A binder for the large ribosomal subunit protein eL20 of Staphylothermus marinus faces a mixed chemical problem. At the site considered here, strands display aromatic and aliphatic side chains beside lysine and arginine, so the binder has to cover greasy surface without stranding charges away from water.

The target sequence: MSEIKIYRVEGVMLLSHDRFPVWQKFTKEVRALNKEQAIEYVYSVLGSNHKLRRKHIRITKIEEITLSEVRDRRIVALARLERFVKL

The starting binder, a 124-residue nanobody: EVQLVESGGGLVQPGGSLRLSCAASGFTSDDFVIIGWVRRAPGKGEELVARIDSVDDETSYADSVKGRFTISADISKNTAYLQMNSLRVEDTAVYYCARSGSYDDPGGPGKVYWGQGTLVTVSS

Predicted structure:
């Protein structure tokens, strides 16, 4: 049974700024079983939040990170709660 | 040093044609770059006229110019062009070239660089 991991997904998404569209960099930290799930989550969230089609989201880097490397407070809080439950 | 230099503006009669050029220099690459033209008519706001995306060469046009204007890029010359046909009086504006940074440029691809503008006047 696979363990939930934390991935850092980086890329660019096409957004308009001052009536001129640009590729805006993004970083998302995602709890997922594998890279494929993390990627699909990023597409879903960015597409929903920004009304973007998949061709307007380009992932440039994905890596598994440790809890100490996580910057998203929500991910840290969920991971800490999960560890206490598994005692 | 980053520079965008527009050329090709001028006075033209309705129904005429002009070709604008935008020569870019000082950029490190073409990764995730968007190049386009924005115009400002007297007393009006800015309008994105046309853009071309380096990712897949996809182009997009304002509804007001579709079928009359064509954007293109010559990567070997670091130059973008706007071919303007069937010009109308309402096309009179200052036309600004705009280009995003590349993925690896300082400020990243989210930064927009602007030219000085070139005046296009469509009048009898």
């Amino acid at each position: 049974m696979s363990e939930i991991k934390i991935y850092r997904v980086e890329g660019v998404m096409l957004l308009s700024h001052d009536r001129f569209p640009v590729w805006q960099k993004f970083t998302k930290e995602v709890r997922a079983l594998n890279k494929e799930q993390a990627i699909e989550y990023v597409y879903s969230v960015l597409g929903s939040n920004h009304k973007l089609r998949r061709k307007h989201i380009r992932i440039t880097k994905i890596e598994e990170i440790t809890l100490s490397e996580v910057r998203d407070r929500r991910i840290v809080a969920l991971a800490r709660l999960e560890r206490f439950v598994k005692l | 040093e980053v520079q965008l230099v527009e050329s090709g503006g001028g006075l033209v009669q309705p129904g005429g044609s002009l070709r604008l050029s935008c020569a870019a220099s000082g950029f490190t690459s073409d990764d995730f770059v968007i190049i386009g033209w924005v115009r400002r008519a007297p007393g009006k706001g800015e309008e994105l006229v046309a853009r071309i995306d380096s990712v897949d060469d996809e182009t997009s046009y304002a509804d007001s110019v579709k079928g009359r204007f064509t954007i293109s890029a010559d990567i070997s010359k670091n130059t973008a062009y706007l071919q303007m046909n069937s010009l109308r009086v309402e096309d009179t504006a200052v036309y600004y070239c705009a280009r995003s940074g590349s993925y690896d440029d300082p400020g990243g691809p989210g930064k927009v660089y602007w030219g000085q503008g070139t005046l296009v006047t469509v009048s009898s």

Numbering runs sequentially along each chain and follows no antibody scheme. The structures and binding outcomes are all predictions, with no experimental measurements behind them. In each round, a script changed the best design so far, called the parent sequence. The starting nanobody had no reliable pose on the target.

## Round 1: Positions 32 and 110

Changing phenylalanine 32 to tyrosine in CDR1 and glycine 110 to proline in CDR3 left the predicted association about the same. Neither version could be placed confidently, so there were no contacts to compare, and the starting sequence remained the parent.

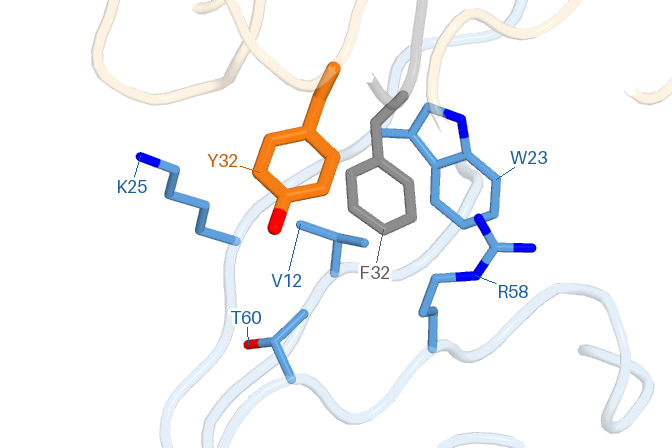
Phenylalanine 32 to tyrosine near target Val12, Trp23 and Lys25, with the old side chain gray, the new one orange and target residues blue. The close-ups each come from a single predicted structure, whose polar contacts are dashed; the text follows the consensus of the predictions, so the two can differ.

## Round 2: Three changes in CDR3

Predicted affinity improved with aspartate 104 to tyrosine, proline 109 to arginine and glycine 110 to proline. A credible pose emerged, with Tyr104 against target Lys25 and Pro110 grazing target His17 and Val22, while Arg109 had no consistent partner. An aromatic ring can lie along lysine's hydrocarbon stem, and relocating a proline may have reshaped the loop, but no single change could be credited. All three were carried forward.

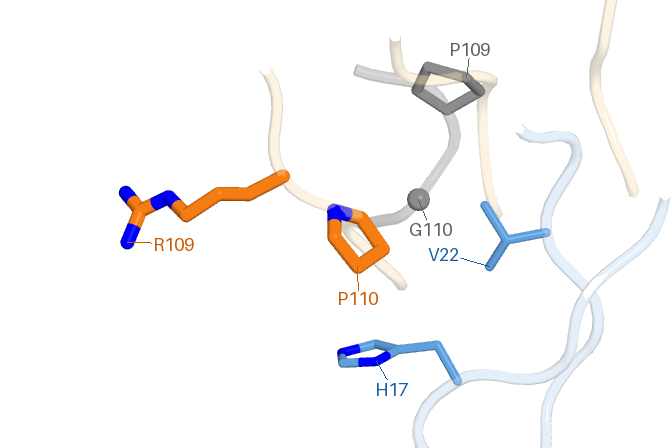
Glycine 110 to proline and proline 109 to arginine near target His17 and Val22, with the old binder overlaid on the new pose.

## Round 3: Positions 32 and 112

With phenylalanine 32 to tryptophan and valine 112 to threonine, modelled binding came out far weaker than for the parent sequence. Phe32 had rested on target Val12, Trp23 and Thr60, and Val112, in CDR3, on target Phe20. The variant had no dependable pose and was dropped. The bulkier ring, a hydroxyl at a nonpolar contact, or both could have been responsible.

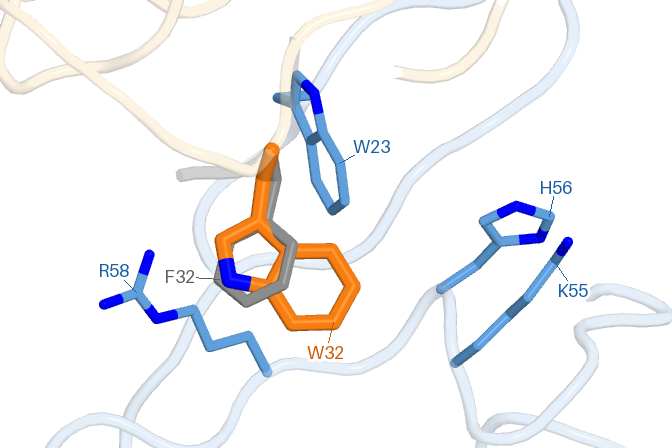
Phenylalanine 32 to tryptophan near target Trp23, Lys55 and Arg58, with the old binder overlaid on the new pose.

## Round 4: Positions 55 and 99

The variant carrying valine 55 to phenylalanine and arginine 99 to phenylalanine was predicted to bind about as well as the parent, which stayed. In CDR2, Val55 had touched target Trp23 and Arg58, whereas Phe55 met only the arginine. Position 99, in CDR3, merely brushed target Phe20 either way. Binder Asp56 lost its salt bridge to target Arg58, perhaps offset by a new hydrogen bond from Pro110's backbone to target His17.

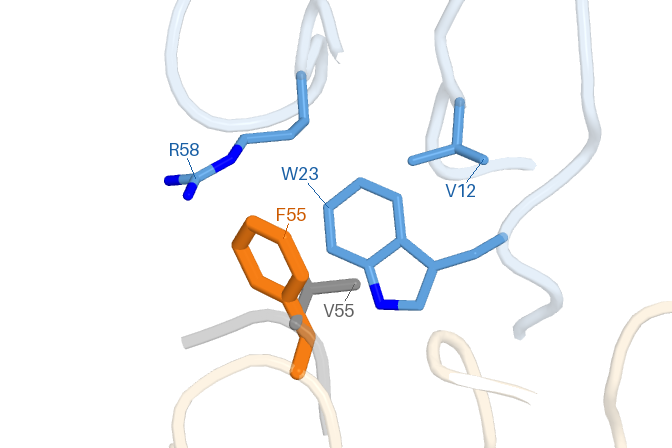
Valine 55 to phenylalanine beside target Val12, Trp23 and Arg58.

## Round 5: A hydroxyl at position 32

Relative to the parent sequence, phenylalanine 32 to tyrosine probably weakened the computed association. The ring kept target Val12 but exchanged target Trp23 and Thr60 for Lys25. Hydrogen bonds appeared from Ser102 and Tyr104 to target Lys25, and from Pro110's backbone to target His17, yet apparently did not repay the altered packing. Phenylalanine stayed.

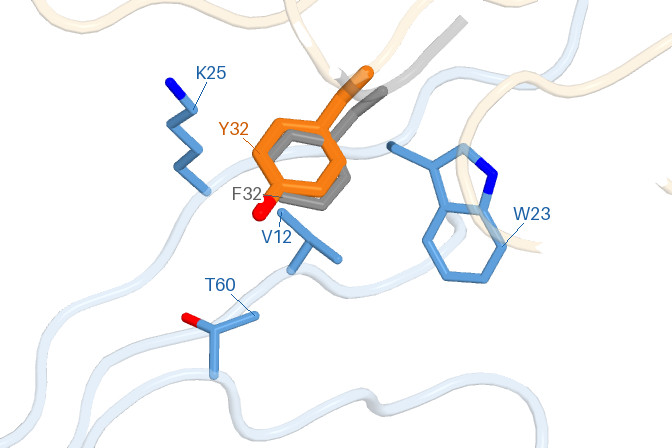
Phenylalanine 32 to tyrosine among target Val12, Trp23, Lys25 and Thr60.

## Round 6: One change in each loop

Predicted affinity was probably compromised by combining phenylalanine 32 to tyrosine, valine 55 to phenylalanine and tyrosine 104 to aspartate. Tyr32 lacked the contact with target Thr60, Phe55 retained valine's partners, and Asp104 added a salt bridge to target Lys25. Other polar links formed, including a salt bridge between binder Glu58 and target Arg58, but binder Ile34 left target Val22. Lost packing may again have outweighed polar gains, and the variant was set aside.

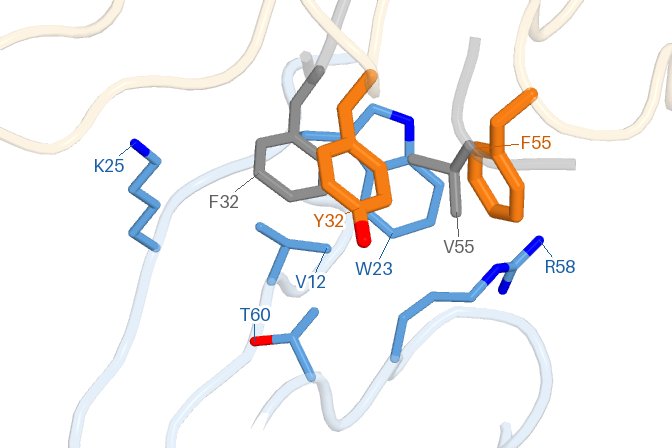
Phenylalanine 32 to tyrosine and valine 55 to phenylalanine near target Val12, Trp23, Arg58 and Thr60.

## Round 7: Positions 32, 56 and 102

With phenylalanine 32 to histidine, aspartate 56 to isoleucine and serine 102 to leucine, computed binding came out about equal to the parent's. His32 only skimmed target Val12. Ile56 gave up the salt bridge to target Arg58 and settled on target Trp23, as did Leu102, where serine had made no steady contact. Binder Asp53 gained a hydrogen bond to that tryptophan, while Ile34 and Val55 lost target Val22 and Arg58, respectively. Gains and losses may have cancelled, and nothing was kept.

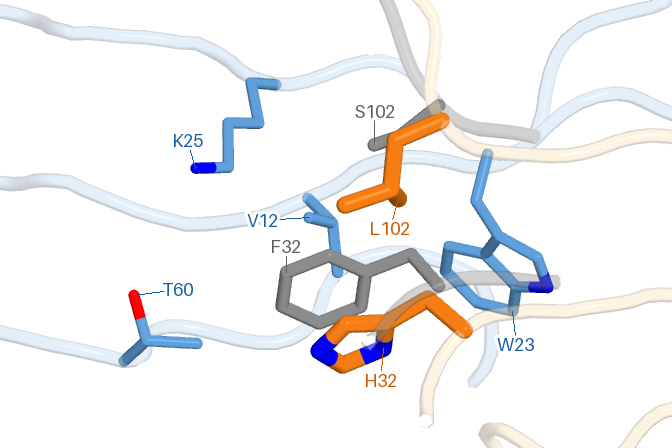
Phenylalanine 32 to histidine and serine 102 to leucine near target Val12, Trp23, Lys25 and Thr60.

## Round 8: Positions 33, 101 and 104

The variant with valine 33 to leucine, glycine 101 to asparagine and tyrosine 104 to glutamate was probably the weaker binder in the predictions. Leu33, in CDR1, newly grazed target Trp23, and Asn101 stayed as peripheral as glycine had been. Glu104 lay against target Lys25 without forming a salt bridge. Binder Glu58 did pair with target Arg58, but Val55 slipped off target Trp23, possibly a greater cost. The parent was retained.

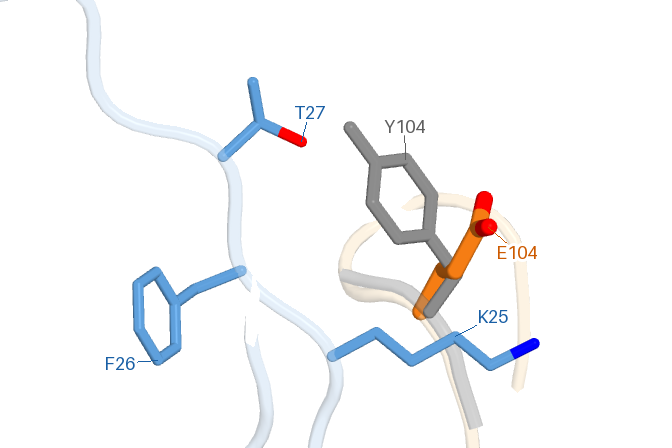
Tyrosine 104 to glutamate beside target Lys25, Phe26 and Thr27.

## Round 9: Position 107

Changing glycine 107 to serine strengthened the predicted association relative to the parent sequence. This CDR3 glycine had no stable target contact, and serine only brushed target Gln24 and Lys25, so the contacts hardly explained the gain. Serine may have limited the loop's flexibility. It joined the parent sequence.

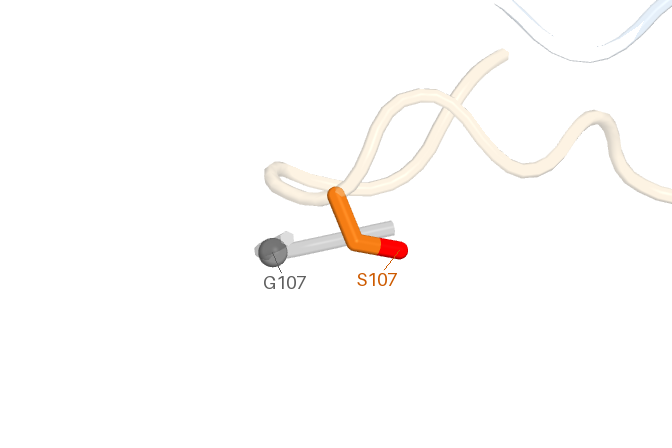
Glycine 107 to serine, with no target residue close enough to be drawn.

## Round 10: Positions 56 and 112

Predicted affinity was severely compromised by aspartate 56 to glutamate together with valine 112 to isoleucine. Asp56 had paired with target Arg58, and Val112 had leaned on target Phe20. Each side chain grew by just one carbon, yet no trustworthy pose remained, and both changes were dropped. Alongside round 3, this suggested a close fit at position 112, though neither round isolated it.

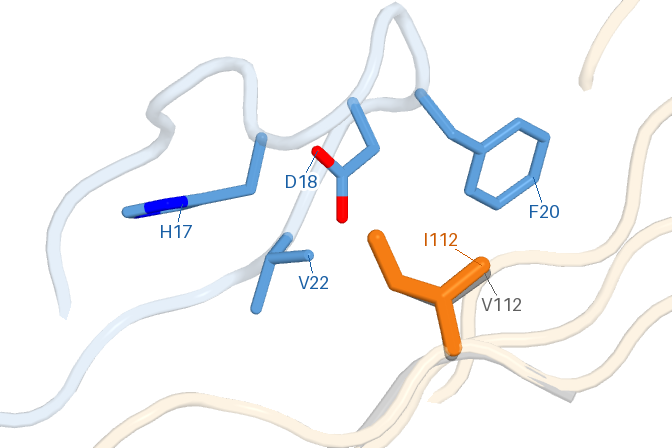
Valine 112 to isoleucine near target His17, Asp18, Phe20 and Val22.

## Round 11: Positions 56 and 109

With aspartate 56 to isoleucine and arginine 109 to lysine, modelled binding came out stronger, and both were adopted. Ile56 again traded the salt bridge to target Arg58 for contact with target Trp23. Arg109 had by now acquired a hydrogen bond to target His17 and a salt bridge to target Asp18, whereas Lys109 only skimmed target His17 and Gln24.

Binder Pro110 lost target Gln24, but Asp53 gained a hydrogen bond to target Trp23, and Tyr104 gained one to that residue's backbone. Enclosing the tryptophan may have been worth more than salt bridges that compete with water, although neither change was tested alone.

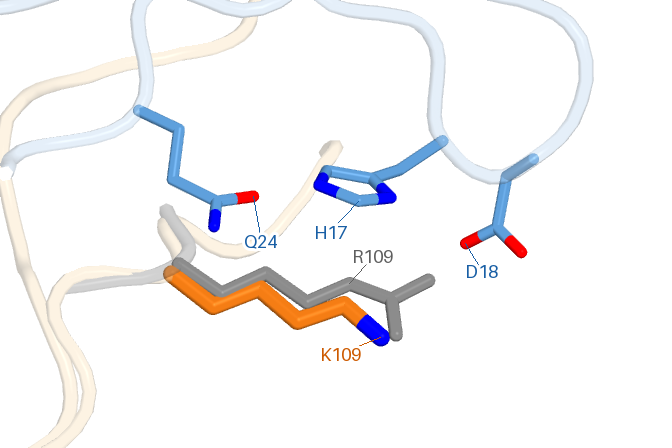
Arginine 109 to lysine beside target His17, Asp18 and Gln24.

## Round 12: Position 108

The glycine 108 to glutamine variant was predicted to be a much weaker binder than its parent. Gly108 had made a backbone-to-backbone hydrogen bond with target Lys25, while glutamine held no lasting contact. Binder Tyr103 moved onto target residues 23 to 25, but Phe32, Ile34 and Ser100 in the binder each lost packing. Glycine may have allowed a backbone shape that glutamine could not easily adopt, and it stayed.

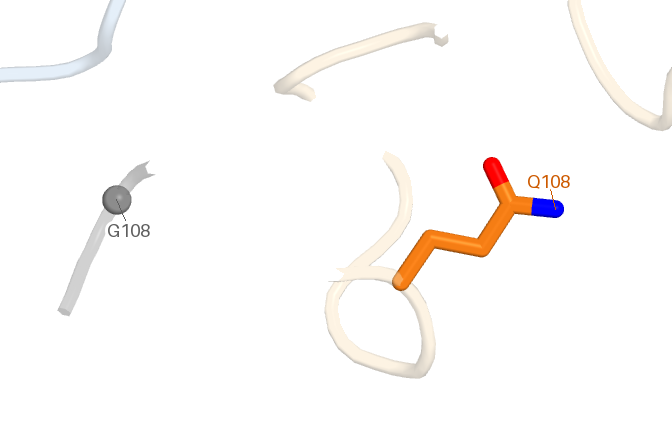
Glycine 108 to glutamine, with the old binder overlaid on the new pose and no target residue near enough to draw.

## Round 13: An imidazole at position 32

On its own, phenylalanine 32 to histidine greatly weakened the predicted association and was rejected. Phe32 had spanned target Val12, Trp23, Lys25 and Thr60, and the variant could not be placed reliably. A smaller, more polar ring presumably suited this patch poorly. In round 7, the accompanying changes or the different parent may have cushioned the same substitution.

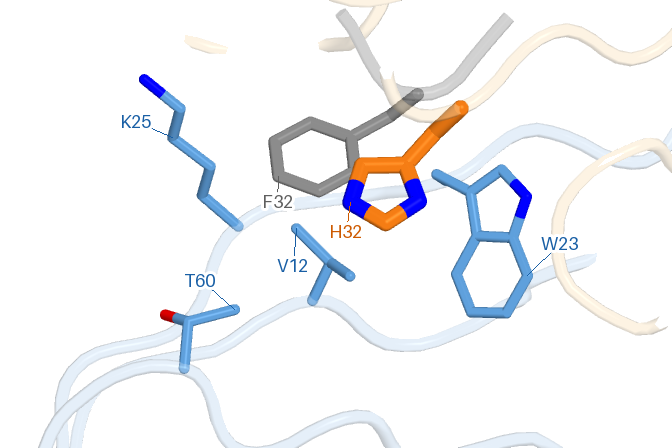
Phenylalanine 32 to histidine among target Val12, Trp23, Lys25 and Thr60.

## Round 14: Position 55

Computed affinity fell sharply with valine 55 to glutamine. Valine had nestled against target Trp23 and Arg58, and glutamine left no convincing pose. Since phenylalanine had been tolerated here in round 4, albeit with a second change, polarity seemed a likelier problem than size. Valine stayed.

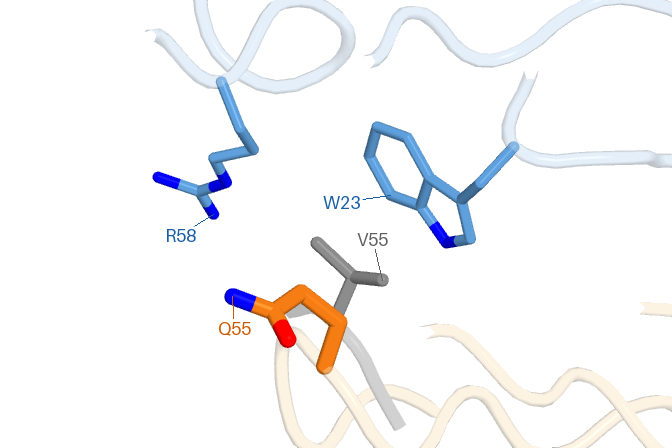
Valine 55 to glutamine beside target Trp23 and Arg58.

## The resulting design and what the target wants

The best design was the one from round 11: EVQLVESGGGLVQPGGSLRLSCAASGFTSDDFVIIGWVRRAPGKGEELVARIDSVIDETSYADSVKGRFTISADISKNTAYLQMNSLRVEDTAVYYCARSGSYYDPSGKPKVYWGQGTLVTVSS

It differed from the start at Ile56, Tyr104, Ser107, Lys109 and Pro110. Its predicted binding was far better, although the modelled interface was only moderately confident.

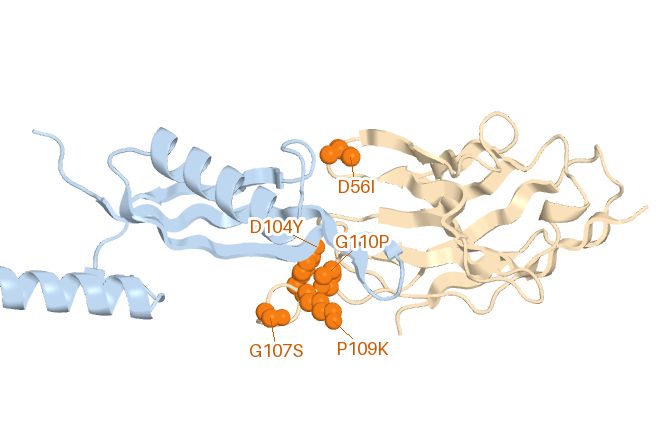
The whole final complex, with the target pale blue, the binder pale orange and side chains that differ from the start as orange spheres.

The predictions favored nonpolar coverage of the target's stretch from Phe20 to Trp23. Binder Phe32, Ile34, Val55 and Ile56 surrounded the tryptophan, with Asp53 supplying a hydrogen bond. Binder Ala98, Ser100 and Val112 joined framework Leu48 and Trp114 around target Phe20. In CDR3, Pro110 covered target Val22, while Tyr104's ring and Gly108's backbone held target Lys25.

The favored binder therefore had a plain phenyl ring at 32, hydrophobic side chains at 55 and 56, serine at 107 and glycine at 108. Less directly, the predictions supported tyrosine at 104 and valine at 112. They argued against polar replacements at 32 or 55, a long side chain at 108, and giving up packing for extra hydrogen bonds or salt bridges.